The target is an Immunity protein Imm5 domain-containing protein from Bacillota, and the binder is a nanobody. Residues are numbered sequentially along each chain as shown.

Target sequence: MITKCKERHRMQSLPAELSNILNLAYEAMIAHPQHDLNLGYRRLIYEQLDPGTDIPPQKERDGLKRRVNLAILAAEKVLPFWEKVYPGNGLPQRCLQLARQVLHGQVDDNEAWKQRDLLWAKLVEMGNEDRENQAVQGAGFSAVQVLTAVLRDERFDPGQIDLNLTDADINPDEMDSAFFAAAAYADGAVWDDASDSGKRREFWEWWLKEAAPMVWGTLQNMTS

Starting binder sequence: QVQLQESGGGLVQAGGSLRLSCAASGSDLRIDQMGWYRQAPGKEREFVAGIRSIGYRIYADSVKGRFTISRDNDTVYLQMNSLKPEDTAVYYCAAIVVERGGGLRMTMYWGQGTQVTVSS

Computed backbone of the complex, before any changes:
Amino acid sequence: MITKCKERHRMQSLPAELSNILNLAYEAMIAHPQHDLNLGYRRLIYEQLDPGTDIPPQKERDGLKRRVNLAILAAEKVLPFWEKVYPGNGLPQRCLQLARQVLHGQVDDNEAWKQRDLLWAKLVEMGNEDRENQAVQGAGFSAVQVLTAVLRDERFDPGQIDLNLTDADINPDEMDSAFFAAAAYADGAVWDDASDSGKRREFWEWWLKEAAPMVWGTLQNMTS
Amino acid sequence: QVQLQESGGGLVQAGGSLRLSCAASGSDLRIDQMGWYRQAPGKEREFVAGIRSIGYRIYADSVKGRFTISRDNDTVYLQMNSLKPEDTAVYYCAAIVVERGGGLRMTMYWGQGTQVTVSS
Repeated sequence: MITKCKERHRMQSLPAELSNILNLAYEAMIAHPQHDLNLGYRRLIYEQLDPGTDIPPQKERDGLKRRVNLAILAAEKVLPFWEKVYPGNGLPQRCLQLARQVLHGQVDDNEAWKQRDLLWAKLVEMGNEDRENQAVQGAGFSAVQVLTAVLRDERFDPGQIDLNLTDADINPDEMDSAFFAAAAYADGAVWDDASDSGKRREFWEWWLKEAAPMVWGTLQNMTS
Repeated sequence: QVQLQESGGGLVQAGGSLRLSCAASGSDLRIDQMGWYRQAPGKEREFVAGIRSIGYRIYADSVKGRFTISRDNDTVYLQMNSLKPEDTAVYYCAAIVVERGGGLRMTMYWGQGTQVTVSS
């Protein structure tokens, strides 16, 4: 009962343009043969998380917080896959904590980039030791890319975004937290025939219908 | 298979310069990141410098300001200036390569290493 009321309230409070883009992205994901959500749609959504005010410092800060929170939600969704295999290895939690510290000006950006690259290389080496567990690998990379999201905060012109752009067109260090989380949830990337398209649909449906609306309505997952 | 070939090592006097290079080769080569590591006698291998596909360069504190990493396609370079005896080590090239048939799999490849000796 309470969950349904919160979902209805959350949907009703979204700006019309963001709501329209989320619906467009959902229909595109459902129509996709493997139920993937193309990178182009995710970039369009990220650009709509800005508050739309004329106060640049606050606008830039709130938009960044929302994009980082969305990345955190994705990484947290798949964290149980990591915890099942590596109980006591806090690598993903360290990534999320460092991202929050950078966001609040508590860690120098150059130091954070060094830590991000060391964690990335460690994940690559761990993946070589456990070649068959893509859920764990995706969960780890999703967490590292939260840190990349706060450090890079790449921005795009909505009018120039190619909706046909896919993650196969970029290198892994350019991929977002949501891509790796979706791949973890589906036990493989969209181009992996062994991956589970039904699980991928579940992840993107949750991301579009719950996670993105949530970060618009609250900044609770970010420390003040 | 991916192979990394280093060159440019040698003996140099303190304060001198060396330029290392490393060429990656292989079929279907897709390199995500390249970098340099070094290992001095009796010490563990340590990170020196790295360059990502998105263009960012990262340096160990001990070499920042003296070393410069650069990349041209599948070749990475390390310009080492103001060399000190403490820089004496075997320098290894590393590349993170994306495996197309392995889902999210990436593999870290290592070169054979090239000796850099800095005399006082």

Every structure and every binding effect described here came from computation; none was measured in a laboratory.

## Round 1: I54→R

The mutation was in CDR2 of the binder, where I54 lay against R152 and E174 of the target. It replaced a greasy side chain with a long, positively charged one.

The change brought a predicted gain in binding, and R54 became part of the template.

In the new model R54 formed salt bridges with E154 and E174, though it also sat near R152, a like charge. Y56 of the binder lost its contact with W113. The likely reason for the gain is charge: two acidic target residues offered more to an arginine than to an isoleucine.

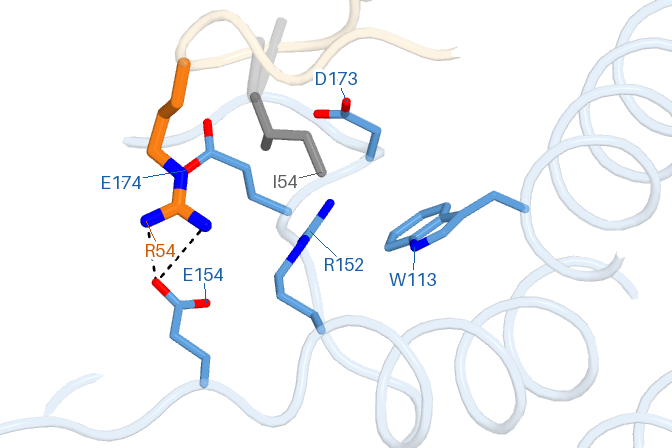
Close-up of I54→R with the old side chain in gray, the new one in orange and target residues W113, R152, E154, D173 and E174 in blue. Only one of the repeated predictions is pictured each time, with dashes for its possible hydrogen bonds; the text goes by what most predictions agree on, which may be fewer bonds.

## Round 2: S53→T/G102→S

S53, next to R54 in CDR2, hydrogen-bonded to D173 through both its backbone and its side chain, and rested against E174. G102, in CDR3, made only light contact with W191. Both mutations were small, adding a methyl group at 53 and a hydroxymethyl at 102.

Together they were predicted to weaken binding, so the template kept S53 and G102.

T53 had no steady contact with the target, while S102 still only grazed W191 and D192. R30 and D32 in CDR1 also lost contacts. Threonine keeps serine's hydroxyl, so its extra bulk may have been the problem, but the pair was not separated.

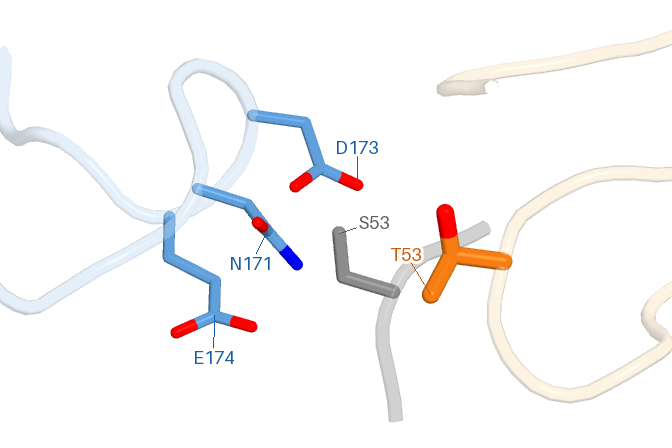
Close-up of S53→T, with target residues N171, D173 and E174.

## Round 3: D32→R/G103→R/T107→R

This round put three arginines into the binder. D32, in CDR1, hydrogen-bonded to W120 and to the backbone of D173, and touched P172, despite the like charge of D173. In CDR3, G103 lightly touched P172, M175, F180 and W191, and T107 hydrogen-bonded to R131.

The triple change was predicted to leave binding about where it was, and the template did not change.

R32 made salt bridges with D173 and E174, and R103 lay against W191, but R107 sat near the like charge of R131. The hydrogen bond to W120 was gone. New charge pairs may simply have offset lost contacts; the three effects cannot be told apart.

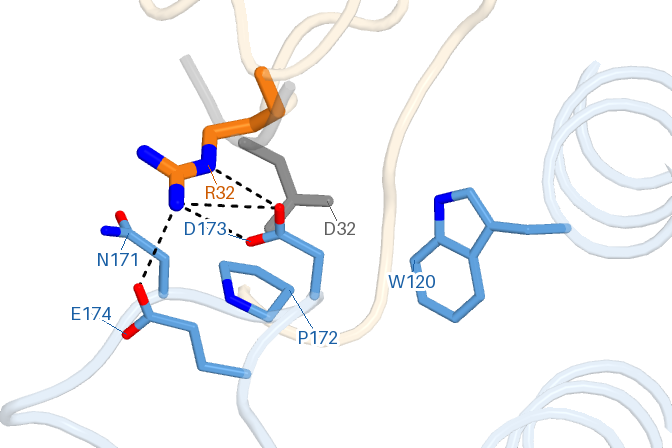
Close-up of D32→R, with target residues W120, N171, P172, D173 and E174.

## Round 4: R105→Q

R105, in CDR3, sat close to R131 of the target, placing two positive charges side by side. Glutamine is shorter and uncharged, but can still hydrogen-bond.

Predicted binding was essentially unchanged, and R105 stayed in the template.

Q105 rested against R131 and hydrogen-bonded to its backbone. Removing the like charge might have been expected to help, yet no clear benefit appeared. The contacts do not explain why.

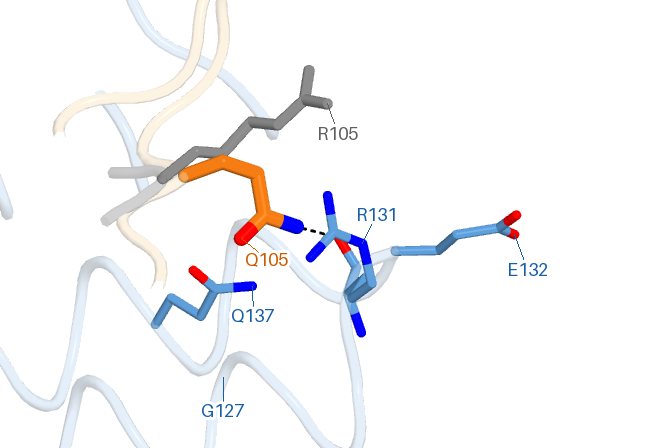
Close-up of R105→Q, with target residues G127, R131, E132 and Q137.

## Round 5: D32→E/Y56→F/T107→R

D32 was changed again, this time to a longer residue with the same charge. As before, it hydrogen-bonded to W120 and the backbone of D173, and touched P172. Y56, in CDR2, had no steady contact in the template, and T107 hydrogen-bonded to R131.

This combination was predicted to stabilize the complex, and all three mutations joined the template.

F56 now lay against W113, and E32 stayed beside D173. R107 again sat near R131. Elsewhere in CDR3, L104 gained contacts with Q137 and F141, and the backbone of G103 hydrogen-bonded to W191. An aromatic ring against W113 is a plausible contributor, but the gain belongs to the set.

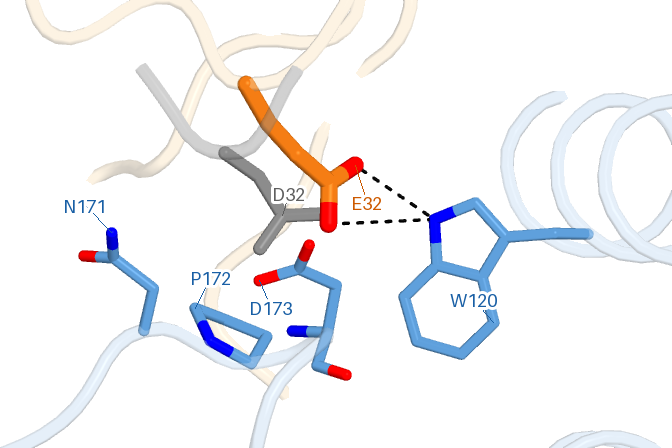
Close-up of D32→E, with target residues W120, N171, P172 and D173.

## Round 6: I58→F/V98→H

I58, in CDR2, rested against K114 on a target helix. V98, in CDR3, touched P172 in a target loop. The round placed a larger aromatic side chain at 58 and a polar ring at 98.

A further predicted gain followed, and F58 and H98 entered the template.

F58 reached K114, D117 and L118, while H98 touched N171, P172 and D173. M106 of the binder also picked up F180. Larger side chains covering more of the target probably helped, though the two contributions were not separated.

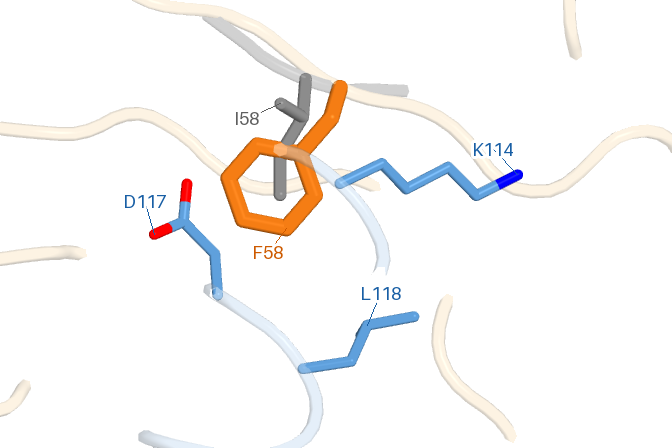
Close-up of I58→F, with target residues K114, D117 and L118.

## Round 7: M106→F

M106, in CDR3, sat in a largely greasy part of the interface. Its side chain touched W120, V124, F141, P172 and F180, and its backbone hydrogen-bonded to R131. Phenylalanine kept the greasy character but was more rigid.

The mutation was predicted to weaken binding, so M106 was retained.

F106 kept all of those side-chain contacts and added D173, yet the backbone hydrogen bond to R131 disappeared, as did the salt bridge between E99 of the binder and R131. The stiffer ring may have fitted less comfortably than flexible methionine.

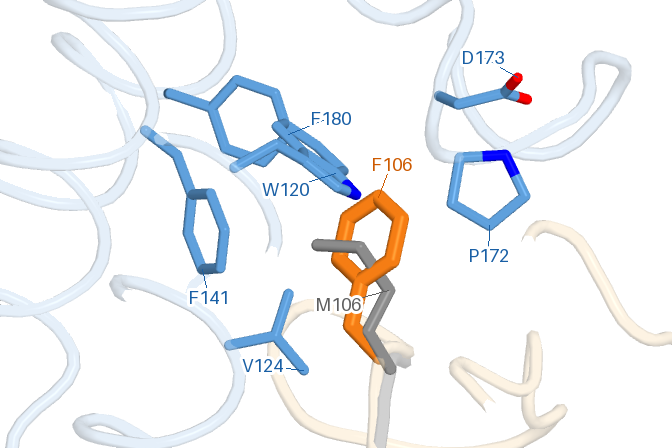
Close-up of M106→F, with target residues W120, V124, F141, P172, D173 and F180.

## Round 8: F58→V/I96→L/R105→W

F58 covered K114, D117 and L118. In CDR3, I96 touched A121 and V124, and R105 lay against W191. This round shortened the first side chain, reshaped the second and made the third a bulky aromatic.

A large predicted loss resulted, and the template stood.

The binder could no longer be placed reliably on the target, so there are no new contacts to interpret. Less coverage at 58 would fit the loss, but any of the three mutations could have contributed.

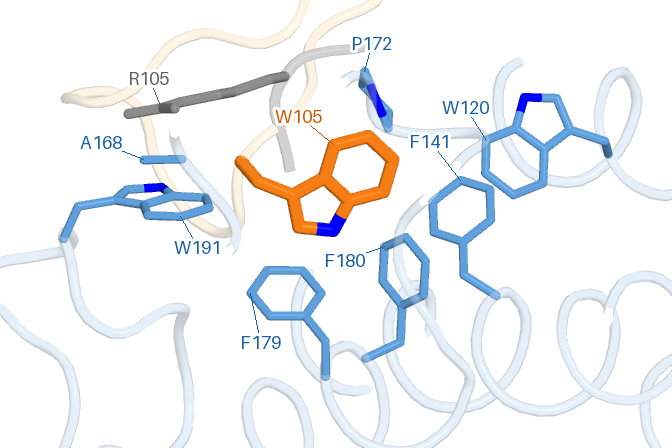
Close-up of R105→W, with target residues W120, F141, A168, P172, F179, F180 and W191.

## Round 9: R30→K

R30, in CDR1, made only light contact with N171 of the target by this stage. Lysine preserved its positive charge.

The complex was predicted to be about as stable as before, and R30 stayed.

K30 also made only light contact with N171. With so little contact at stake and the charge unchanged, a neutral result is unsurprising.

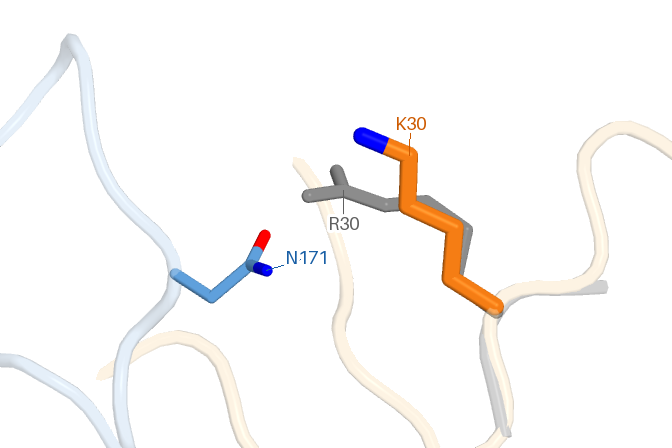
Close-up of R30→K, with target residue N171.

## Round 10: R52→K

R52, in CDR2, formed a salt bridge with D117 and lay against W113. Lysine offered the same charge on a different side chain.

No clear change in binding was predicted, so the template kept R52.

K52 held the salt bridge with D117 but lost the contact with W113 and came near R116, a like charge. R54 also formed a salt bridge with D117. Keeping a positive charge opposite D117 probably mattered more than keeping arginine itself.

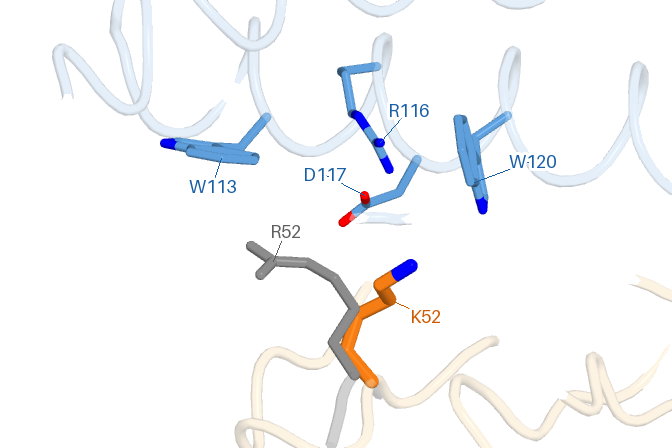
Close-up of R52→K, with target residues W113, R116, D117 and W120.

## Round 11: R105→E/R107→T

R105 lay against W191, while R107, also in CDR3, rested against R131 despite their like charges. The round reversed the charge at 105 and removed it at 107.

The pair was predicted to weaken binding severely, and both arginines remained.

E105 made a salt bridge with R131, but the existing one from E99 was lost. T107 only grazed V124, N128 and R131, and H98 let go of N171 and D173. The new charge pair may therefore have largely replaced an old one; which mutation did more harm is unknown.

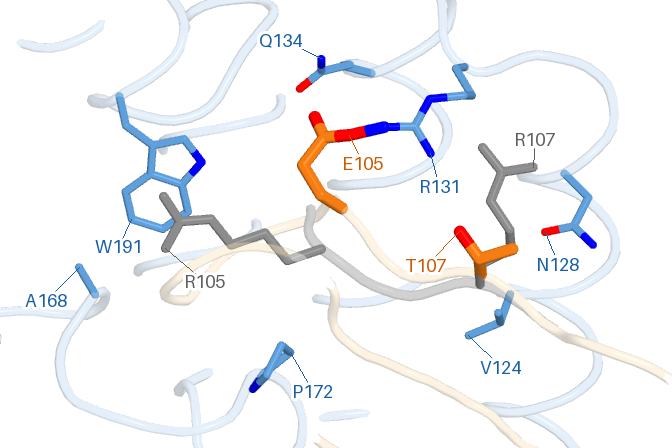
Close-up of R107→T and R105→E, with target residues V124, N128, R131, Q134, A168, P172 and W191.

## Round 12: G102→E

G102, in CDR3, lightly touched W191 and D192. Glutamate added length and a negative charge.

Predicted binding held roughly level, and G102 stayed in the template.

E102 sat near D192 and D193, both like charges, and the salt bridge between E99 and R131 was lost. Neither feature looks favorable, so the contacts do not account for the neutral result.

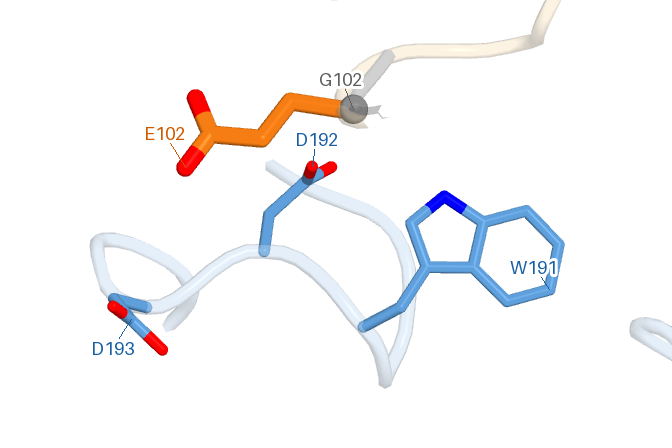
Close-up of G102→E, with target residues W191, D192 and D193.

## Round 13: M108→N

M108, near the end of CDR3, lay against A121 and E125 on a target helix, and its backbone hydrogen-bonded to N128. Asparagine is shorter and polar.

This single mutation brought a large predicted loss, and M108 was kept.

N108 made only light contact with A121, V124, E125 and N128. Contacts from R45, H98 and G103 were also lost. The shorter, polar side chain probably could not replace methionine's greasy coverage.

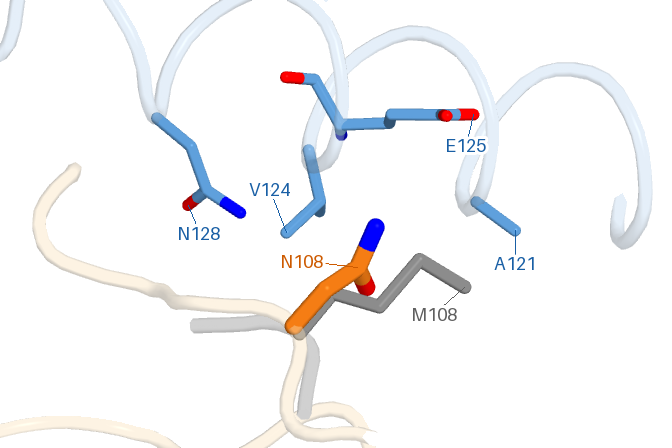
Close-up of M108→N, with target residues A121, V124, E125 and N128.

## Round 14: Y59→I

Y59, in CDR2, met the target through its backbone, which hydrogen-bonded to K114. The mutation replaced its aromatic side chain with a branched greasy one.

Binding was predicted to be much the same, and the template kept Y59.

I59 preserved the backbone hydrogen bond, although R107 lost its contact with R131. Since the side chain was not making the key contact, its identity probably mattered little.

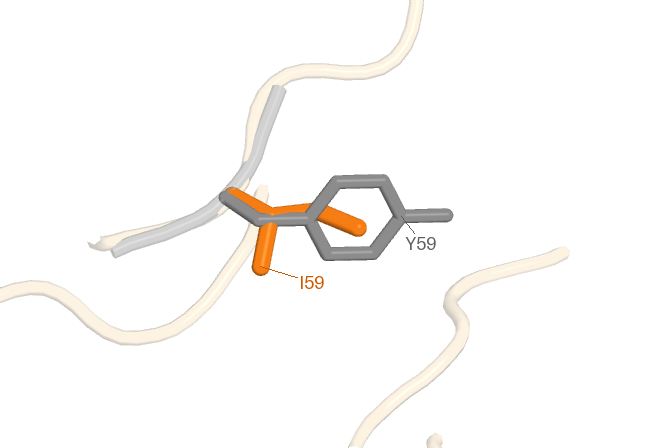
Close-up of Y59→I, with no target residue near enough to be drawn.

## Round 15: G101→L/G102→L/G103→L

These three neighboring glycines lie in CDR3. G101 and G102 made light contact around W191, and the backbone of G103 hydrogen-bonded to W191 and D192. The round turned all three into bulky, greasy leucines.

The triple mutation was predicted to destabilize the complex severely, leaving the glycines in place.

L101 had no steady contact, L102 and L103 only grazed W191, and the backbone hydrogen bonds from 103 were gone. Added bulk may have disturbed the loop, but no single leucine can be blamed.

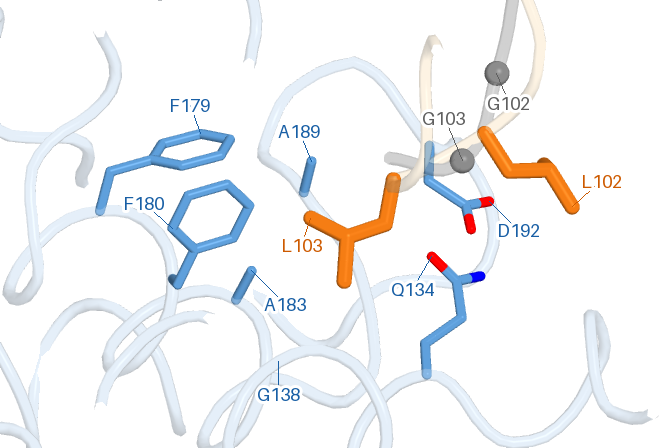
Close-up of G103→L and G102→L, with target residues Q134, G138, F179, F180, A183, A189 and D192.

## Round 16: R52→K/M106→S

R52 again bridged to D117 and touched W113. M106 touched W120, V124, F141, P172 and F180, with its backbone hydrogen-bonded to R131. Serine is much smaller than methionine and polar.

A large loss in binding was predicted, and the template was unchanged.

K52 kept its salt bridge with D117, but S106 touched only V124 and lost the backbone hydrogen bond. Because R52→K alone had been neutral, M106→S is the likelier cause: a small polar residue left greasy surface uncovered.

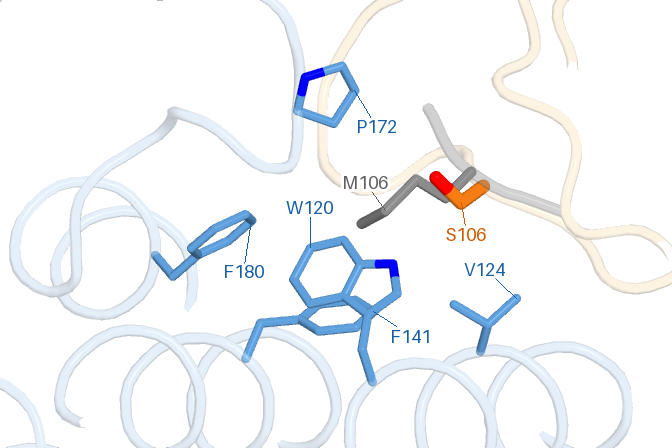
Close-up of M106→S, with target residues W120, V124, F141, P172 and F180.

## The final design

The best design overall was the template set in round 6. It carries D32→E, I54→R, Y56→F, I58→F, V98→H and T107→R, and its predicted gain over the starting binder is large.

Final binder sequence: QVQLQESGGGLVQAGGSLRLSCAASGSDLRIEQMGWYRQAPGKEREFVAGIRSRGFRFYADSVKGRFTISRDNDTVYLQMNSLKPEDTAVYYCAAIVHERGGGLRMRMYWGQGTQVTVSS

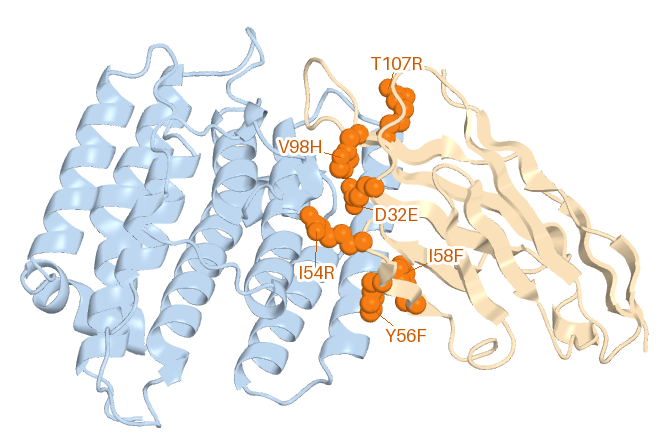
The whole final complex, with the target in pale blue, the binder in pale orange and the side chains that differ from the start shown as orange spheres.

## What this target wants from a binder

The predictions favor a greasy CDR3 center. M106 covers W120, V124, F141, P172 and F180, and both a rigid ring and a small polar residue fared worse there. M108 needs similar greasy reach over A121 and E125. L104 and I96 also make greasy contacts, but L104 was never changed and I96 only in a group.

In CDR2, the predictions favor positive charge at 52, opposite D117, where lysine served as well as arginine, and arginine at 54, near E154 and E174. Aromatic residues at 56 and 58 suit the surface around W113, K114 and L118, though they arrived with other mutations. S53 is best left alone, with the caveat that its threonine was tested only alongside G102→S.

Glutamate at 32, histidine at 98 and arginine at 107 belong to successful combinations, so their separate value is unproven. Arginine at 105 tolerated glutamine in an earlier template; glutamate and tryptophan appeared only in combinations that failed badly.

The main things to avoid are shrinking or stiffening 106, putting a short polar residue at 108, and filling the 101–103 glycine stretch with leucines. Positions 30 and 59 look more forgiving, at least to the single swaps tried.